# Refining a minibinder against Psb28

The target is Psb28, a eukaryotic photosystem II reaction center protein: MKAVIQFIKGIEETTIPIINITRSTDGSTGTATFTFEDASIFYTIVSPESEITGMFLIDKEGTLSTRDINAKFIQGKPKTLQAIYIMKNAEAWDRFMRFMERYSDENDLTFIRA

The starting design is a 70-residue minibinder: QRRRLSRAERLRRRLRRIRRAIRRELGEELEHTEPKPGTPGEAERAARVLESSIEHLRENPRYREIVERQ

Folding the sequences together gives this model.
């Protein structure tokens, strides 16, 4: 099973996000912020009752999720989705990084540290 | 004859300064993702990614003052 991102279960998000990751110096906590410019979900036909309430990171090990998601609108149209995923301990960090490695490999991304 | 830095190079230098300051003042290490190098148009795409990453930091109250000083 490939690593995918969904905002609505069953609908793969095809826009590749910009991902910013912060890790504490002791490695005990981390935060990943996903920024989707012109997210494909905005152009996908869904029922009127459908609402984006979270982001799902799905791979062969299962699903990671967050409800910390915001949309930015320009001229009344949704333009950007931003989701924040928090890693509260080293186990959560390691699990998230395994998803990220798979997702990056499958989508031709590389990580840049300053 | 002098050489001028590209827009992406200027943005990378600024983001590097910001990240060093965040590590120094807050004890946090930062990373971001970019498309792999070697494709046409990479410089324009990299500049957009770098702008987005700096704006992400500027929008966060925890980092805003540090970003503005850099």

The binder's strand, residues 28 to 34, forms backbone hydrogen bonds with two target strands, around Ile19 to Arg23 and Thr110 to Ile112. Its first helix lies against the target's terminal Ala114, and its second covers target Ile18 and Asn20.

All structures and binding outcomes here are computed predictions, not measurements. Each variant is made from, and compared with, the working design, meaning the best design so far.

## 1. Glu28Val

Binder Glu28 opens the strand and rests against target Thr22. With valine there, computed binding goes up, and the mutation is kept. Valine touches the same threonine, so the gain may reflect its preference for strands and a better nonpolar match to the threonine methyl group.

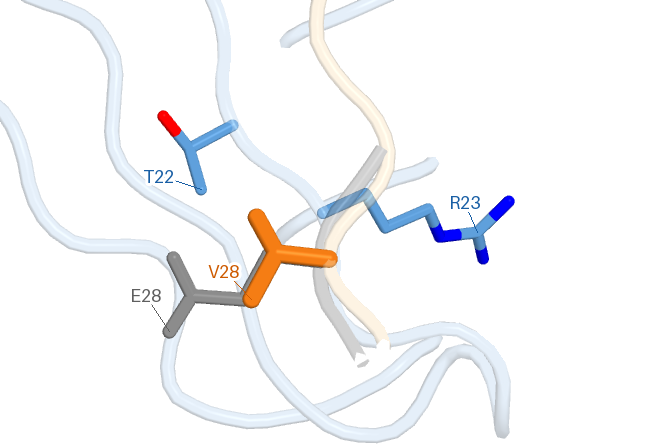
Glu28Val beside target Thr22 and Arg23, with the old side chain gray, the new one orange and target residues blue. Only one of the repeated predictions is pictured each time, with dashes for its possible hydrogen bonds; the discussion ignores those that don't recur across predictions.

## 2. Gly27Gln and Arg48Glu

Binder Gly27, just before the strand, hydrogen bonds through its backbone to target Thr25, while Arg48 in the second helix only grazes target Glu37. This variant is a poorer predicted binder. Gln27 retains only part of the bonding to Thr25, Glu48 makes no lasting contact, and binder Glu31 loses its salt bridge to target Arg113. Lost glycine flexibility or repulsion from Glu37 could be responsible.

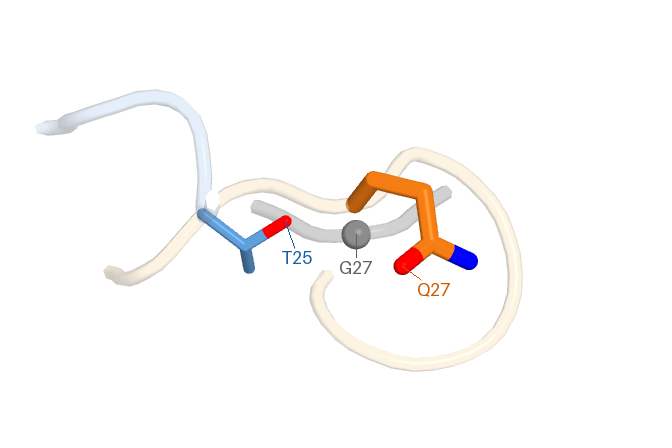
Gly27Gln beside target Thr25.

## 3. Lys36Arg

In the loop after the strand, binder Lys36 makes a backbone hydrogen bond with target Asp108 and touches both Asp108 and Leu109. Predicted affinity falls sharply with arginine. The binder can no longer be placed reliably on the target, leaving no contacts to explain the cost of so conservative a mutation.

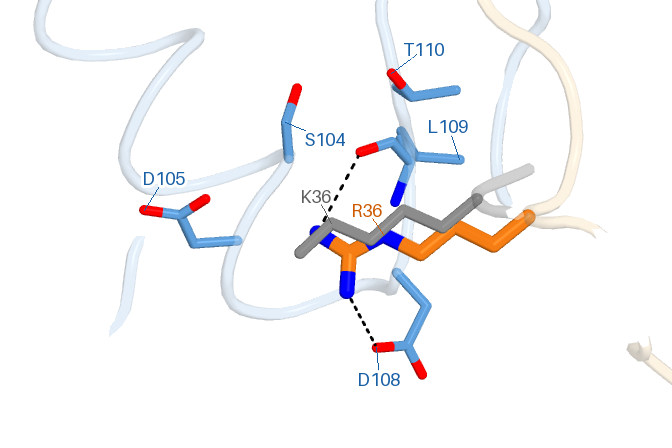
Lys36Arg with target Asp105, Asp108 and Leu109.

## 4. His32Phe

Midway along the strand, binder His32 touches target Asn20 and Ile112 and pairs with the Ile112 backbone. Phenylalanine is predicted to be deleterious. It preserves these contacts, but packing is lost elsewhere, including between binder Thr33 and target Ile19, despite a new hydrogen bond from binder Arg16 to the target Arg113 backbone. The larger ring may shift how the strand sits.

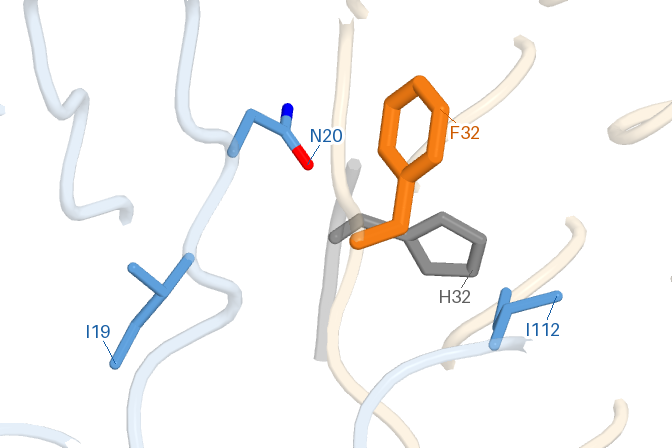
His32Phe with target Ile19, Asn20 and Ile112.

## 5. His32Asn and Glu59Arg

The same histidine now changes along with binder Glu59, which forms a salt bridge from the second helix to target Lys72. Predicted binding is weaker. Asn32 keeps the backbone pairing but loses the packing against target Asn20 and Ile112, and Arg59 puts a positive charge near Lys72. Either could account for the decline.

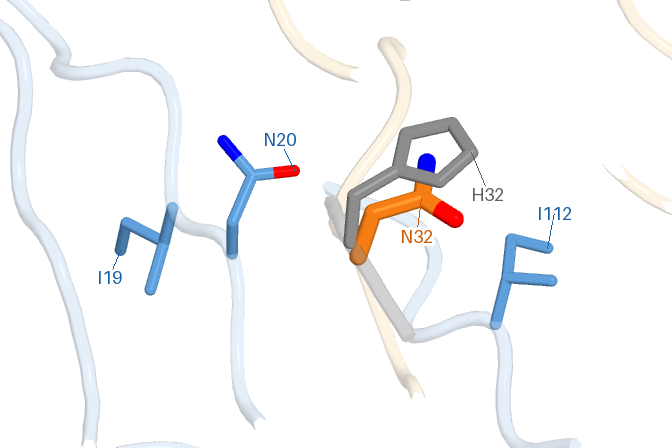
His32Asn with target Ile19, Asn20 and Ile112.

## 6. Glu31Lys and Glu59Trp

Binder Glu31, in the strand, pairs with the target Ile21 backbone and forms a salt bridge to target Arg113, as Glu59 does to Lys72. Computed binding goes down steeply, and no dependable bound arrangement emerges. Removing both salt bridges while placing lysine near Arg113 is a plausible cause, though the effects cannot be separated.

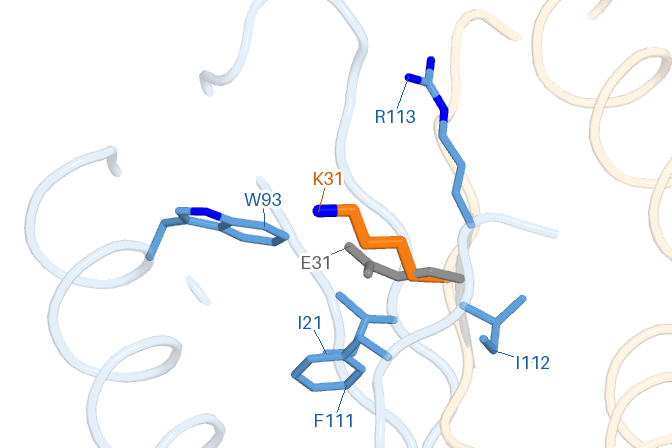
Glu31Lys with target Ile21, Trp93 and Arg113.

## 7. Arg23Lys and Glu31Tyr

Binder Arg23, in the first helix, has no stable target contact, while Glu31 holds its salt bridge to target Arg113. The result is a better predicted binder, and both mutations enter the working design. Tyr31 keeps the backbone pairing and lies against target Ile21, Trp93, Phe111 and Arg113, while Lys23 stays unengaged. An aromatic ring covering this largely hydrophobic patch probably outweighs the salt bridge and some neighboring contacts that are lost, although tyrosine is not tested alone.

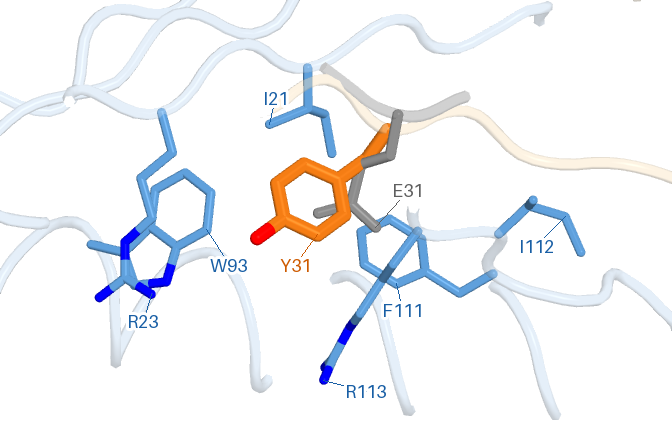
Glu31Tyr with target Ile21, Trp93, Phe111 and Arg113.

## 8. Glu29Asp and Tyr31Phe

In the binder's strand, Glu29 pairs with the target Arg23 backbone and Tyr31 covers the hydrophobic patch. Together the mutations are predicted to be neutral, and neither is kept. Both backbone pairings persist, and Phe31 still meets target Ile21, Trp93 and Arg113, though not Phe111. This suggests that the ring matters more than its hydroxyl.

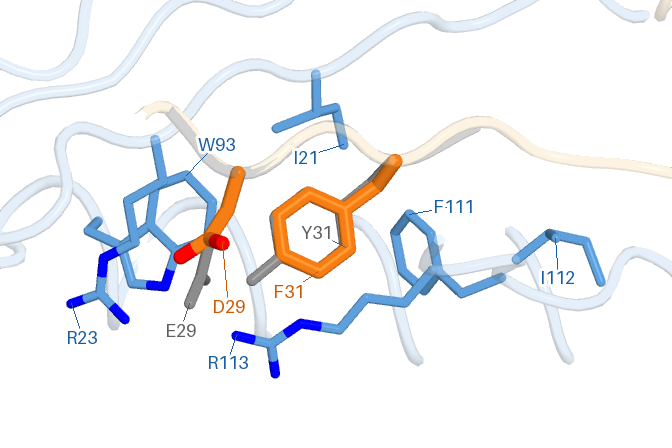
Tyr31Phe and Glu29Asp with target Ile21, Arg23, Trp93 and Arg113.

## 9. Glu34Asp and Arg48Phe

Binder Glu34 ends the strand, pairing with the target Thr110 backbone and touching Ile112. In the working design, binder Arg48 now forms a salt bridge with target Glu37. Predicted affinity falls when both are replaced. Asp34 adds a hydrogen bond to Thr110, and Phe48 leans on target Ile18 and Glu37, but these gains may not repay the lost salt bridge or the shorter reach at position 34.

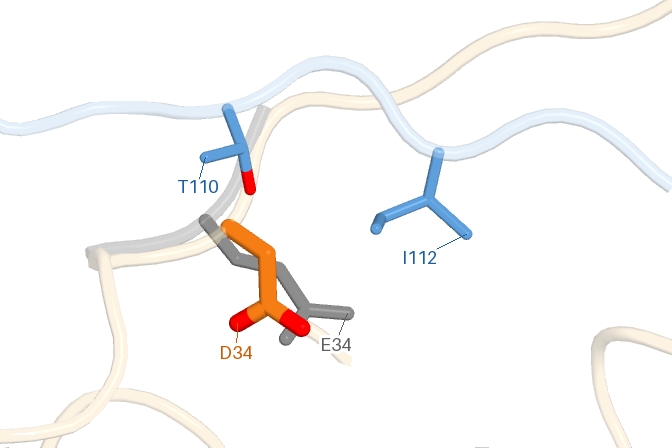
Glu34Asp with target Thr110 and Ile112.

## 10. Ser53Gln

From the second helix, binder Ser53 hydrogen bonds to target Asn20. Glutamine makes a poorer predicted binder. It touches target Ile18 and Asn20 but lacks the hydrogen bond, perhaps because it is too long to position its polar end in this space.

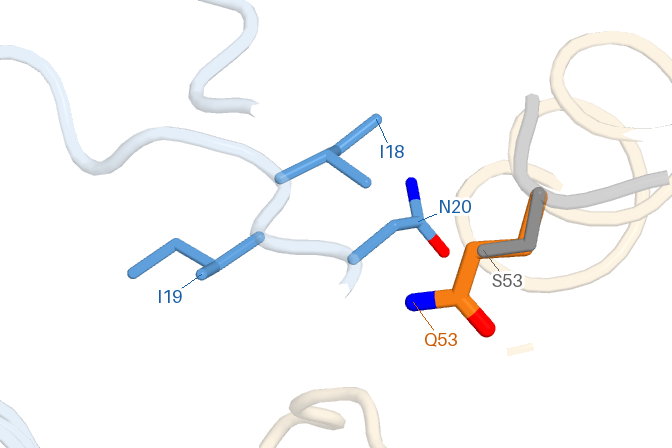
Ser53Gln with target Ile18, Ile19 and Asn20.

## 11. Glu34Lys

Binder Glu34, beside target Thr110 and Ile112, has its charge reversed. Computed binding goes down. Lysine keeps the backbone pairing and adds packing against Thr110, and a salt bridge appears between binder Glu29 and target Arg113. These contacts do not explain the loss.

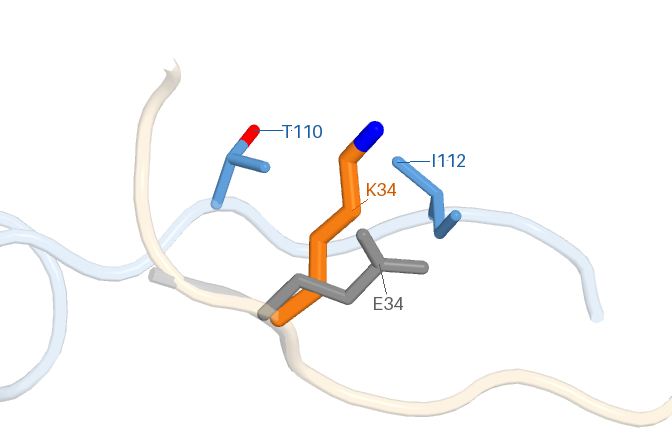
Glu34Lys with target Thr110 and Ile112.

## 12. Arg19Ala

Binder Arg19, in the first helix, rests on target Ala114. With alanine, predicted binding is much stronger, and this becomes the working design. Ala19 still touches Ala114, now joined by binder Leu15, while binder Lys23 and Glu29 reach target Thr25. Binder Thr33 loses contact with target Phe111. Removing a bulky side chain probably lets the helix settle closer to the target.

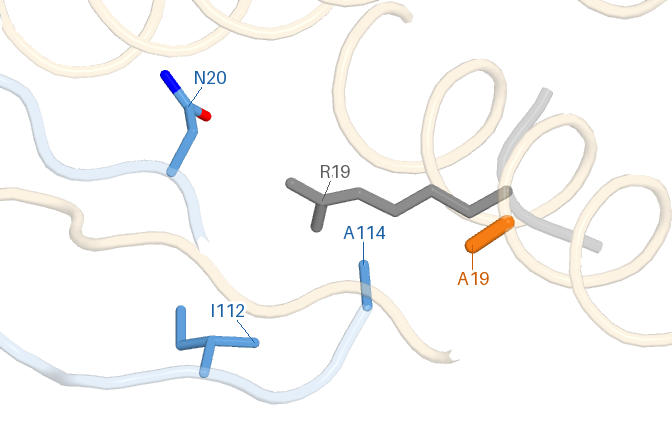
Arg19Ala with target Asn20, Ile112 and Ala114.

## 13. Lys36Arg

Binder Lys36, still touching target Asp108 and bonded to its backbone, is again replaced by arginine. Predicted affinity is essentially unchanged, so lysine stays. Arg36 keeps those contacts and adds a salt bridge to Asp108, possibly too exposed to contribute much. The contrast with variant 3 shows that a mutation's predicted effect can depend on the rest of the design.

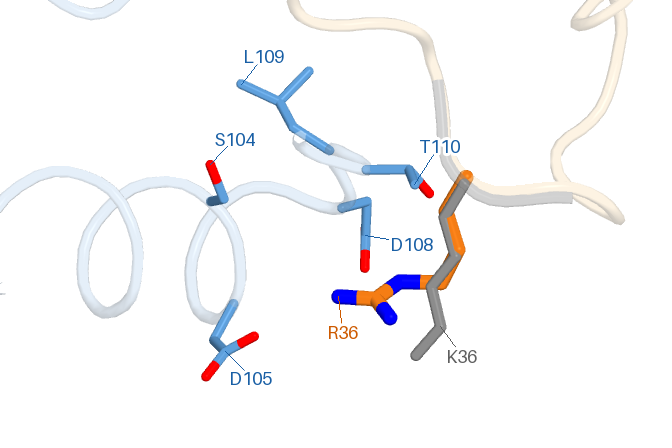
Lys36Arg with target Asp108, Leu109 and Thr110.

## 14. Leu30Asp

In the strand, binder Leu30 lies against target Thr22 and makes a backbone hydrogen bond with Ala114. Aspartate is predicted to be strongly deleterious, and the modelled complex has no reliable geometry. A likely reason is that it swaps nonpolar packing for a charge that is costly to bury.

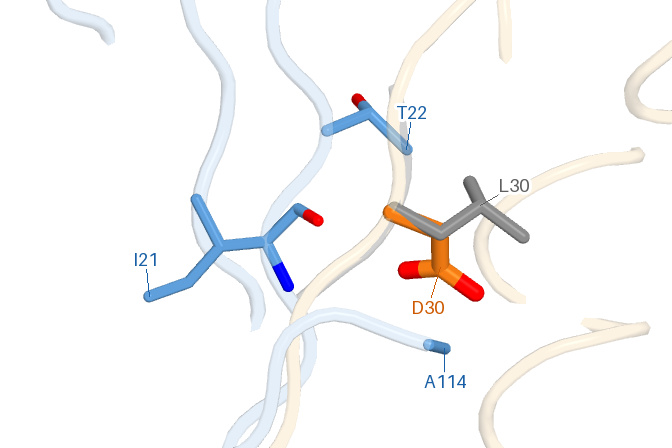
Leu30Asp with target Ile21, Thr22 and Ala114.

## 15. Glu29Ser

Binder Glu29 pairs with the target Arg23 backbone, touches Thr25 and now forms a salt bridge with Arg113. Computed binding holds level with serine, which is not adopted. Ser29 keeps the pairing and hydrogen bonds to Arg113, suggesting that the charge is dispensable.

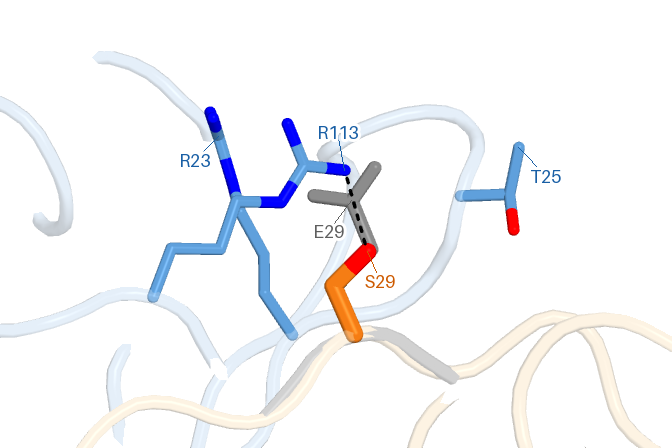
Glu29Ser with target Arg23, Thr25 and Arg113.

## 16. Ala19Leu and Lys23Tyr

In the binder's first helix, Ala19 touches target Ala114, and Lys23 meets target Thr25 near the like-charged Arg113. Predicted binding is far weaker with this pair, and the binder's placement becomes uncertain. Larger side chains may push the helix away, consistent with variant 12, but neither mutation is isolated.

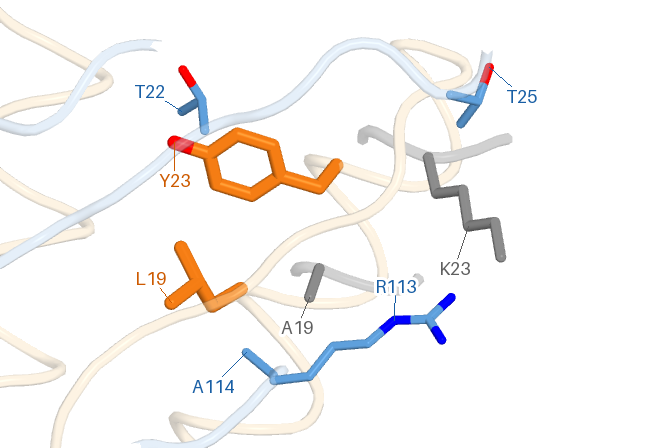
Lys23Tyr and Ala19Leu, laid onto the earlier design's pose, with target Thr22, Thr25, Arg113 and Ala114.

## 17. Lys36Leu and Tyr63Gln

Binder Lys36 contacts target Asp108, and Tyr63, in the binder's third helix, leans on target Thr22. The variant is predicted to be neutral and is set aside. Leu36 preserves the backbone bond and packing with Asp108, while Gln63 only brushes Thr22. Neither the charge nor the ring appears essential.

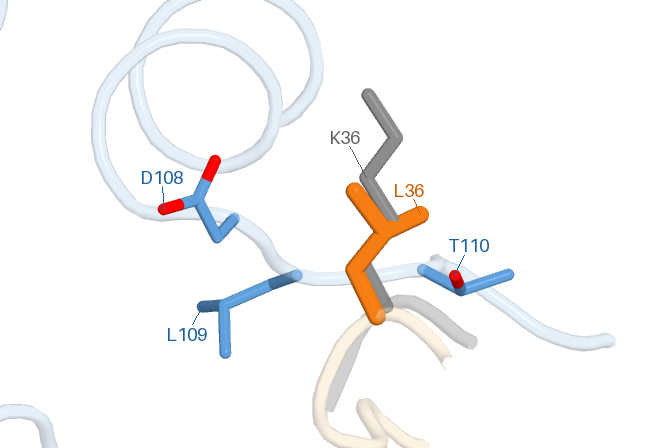
Lys36Leu with target Asp108, Leu109 and Thr110.

## 18. Thr33Val and Arg48His

Binder Thr33, in the strand, hydrogen bonds to the target Ile19 backbone and touches Ile19 and Leu109. Binder Arg48 currently has no persistent partner. Predicted affinity rises, and both mutations are carried forward.

Val33 loses the hydrogen bonds but nestles among target Ile19, Leu109 and Phe111. His48 hydrogen bonds to target Glu37, and binder Arg45 gains a salt bridge to Glu37 and a bond to the target Ile16 backbone, while binder Tyr63 leaves target Thr22. The better hydrophobic match, the new polar network or both may supply the gain.

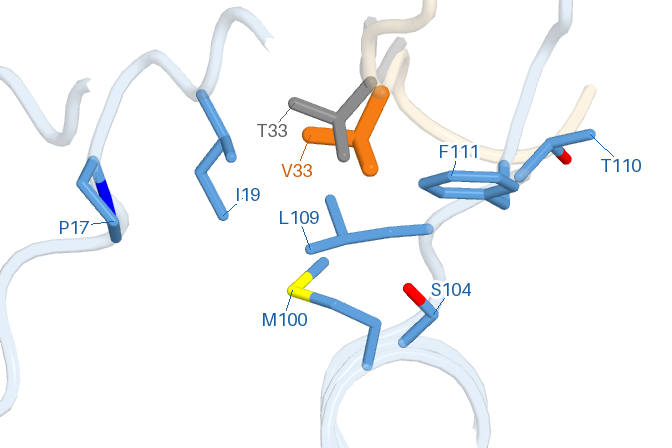
Thr33Val with target Ile19, Leu109 and Phe111.

## 19. Tyr31Phe

Binder Tyr31 now contacts target Ile21, Trp93, Phe111, Ile112 and Arg113. Removing its hydroxyl leaves predicted binding about the same, and tyrosine is retained. Phenylalanine reproduces all these contacts and the backbone pairing, again suggesting that the ring does the work.

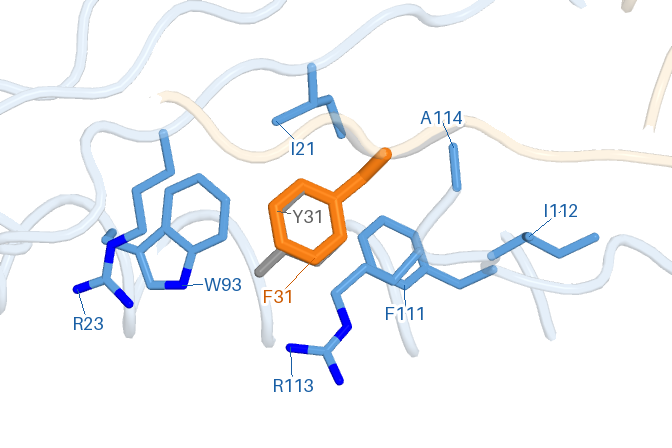
Tyr31Phe with target Ile21, Trp93, Phe111, Ile112 and Arg113.

## What Psb28 wants from a binder

The best design is variant 18, a far better predicted binder than the start, carrying Arg19Ala, Arg23Lys, Glu28Val, Glu31Tyr, Thr33Val and Arg48His: QRRRLSRAERLRRRLRRIARAIKRELGVELYHVEPKPGTPGEAERAAHVLESSIEHLRENPRYREIVERQ

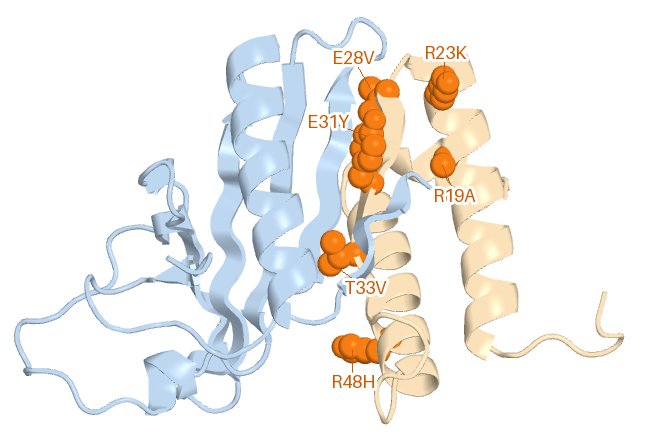
The final complex, with the target pale blue, the binder pale orange and side chains that differ from the start as orange spheres.

The predictions favor a binder strand that pairs with both target strands and presents mostly nonpolar side chains. Binder Val28 and Leu30 suit target Thr22, and tyrosine or phenylalanine at 31 suits the patch around target Trp93. Valine at 33, facing target Ile19, Leu109 and Phe111, is favored together with histidine at 48, facing target Glu37. On the binder's helices, small residues fare best at 19, where alanine meets target Ala114, and at 53, where serine bonds to target Asn20. Binder positions 29 and 36 tolerate substitution in the later designs, where their backbone bonds persist.

The predictions disfavor aspartate at binder position 30, phenylalanine in place of His32, lysine in place of Glu34 and glutamine at 53. With less certainty, because the mutations come in pairs, they also argue against replacing Gly27 or Glu59, placing lysine at 31, and adding bulk at 19 and 23.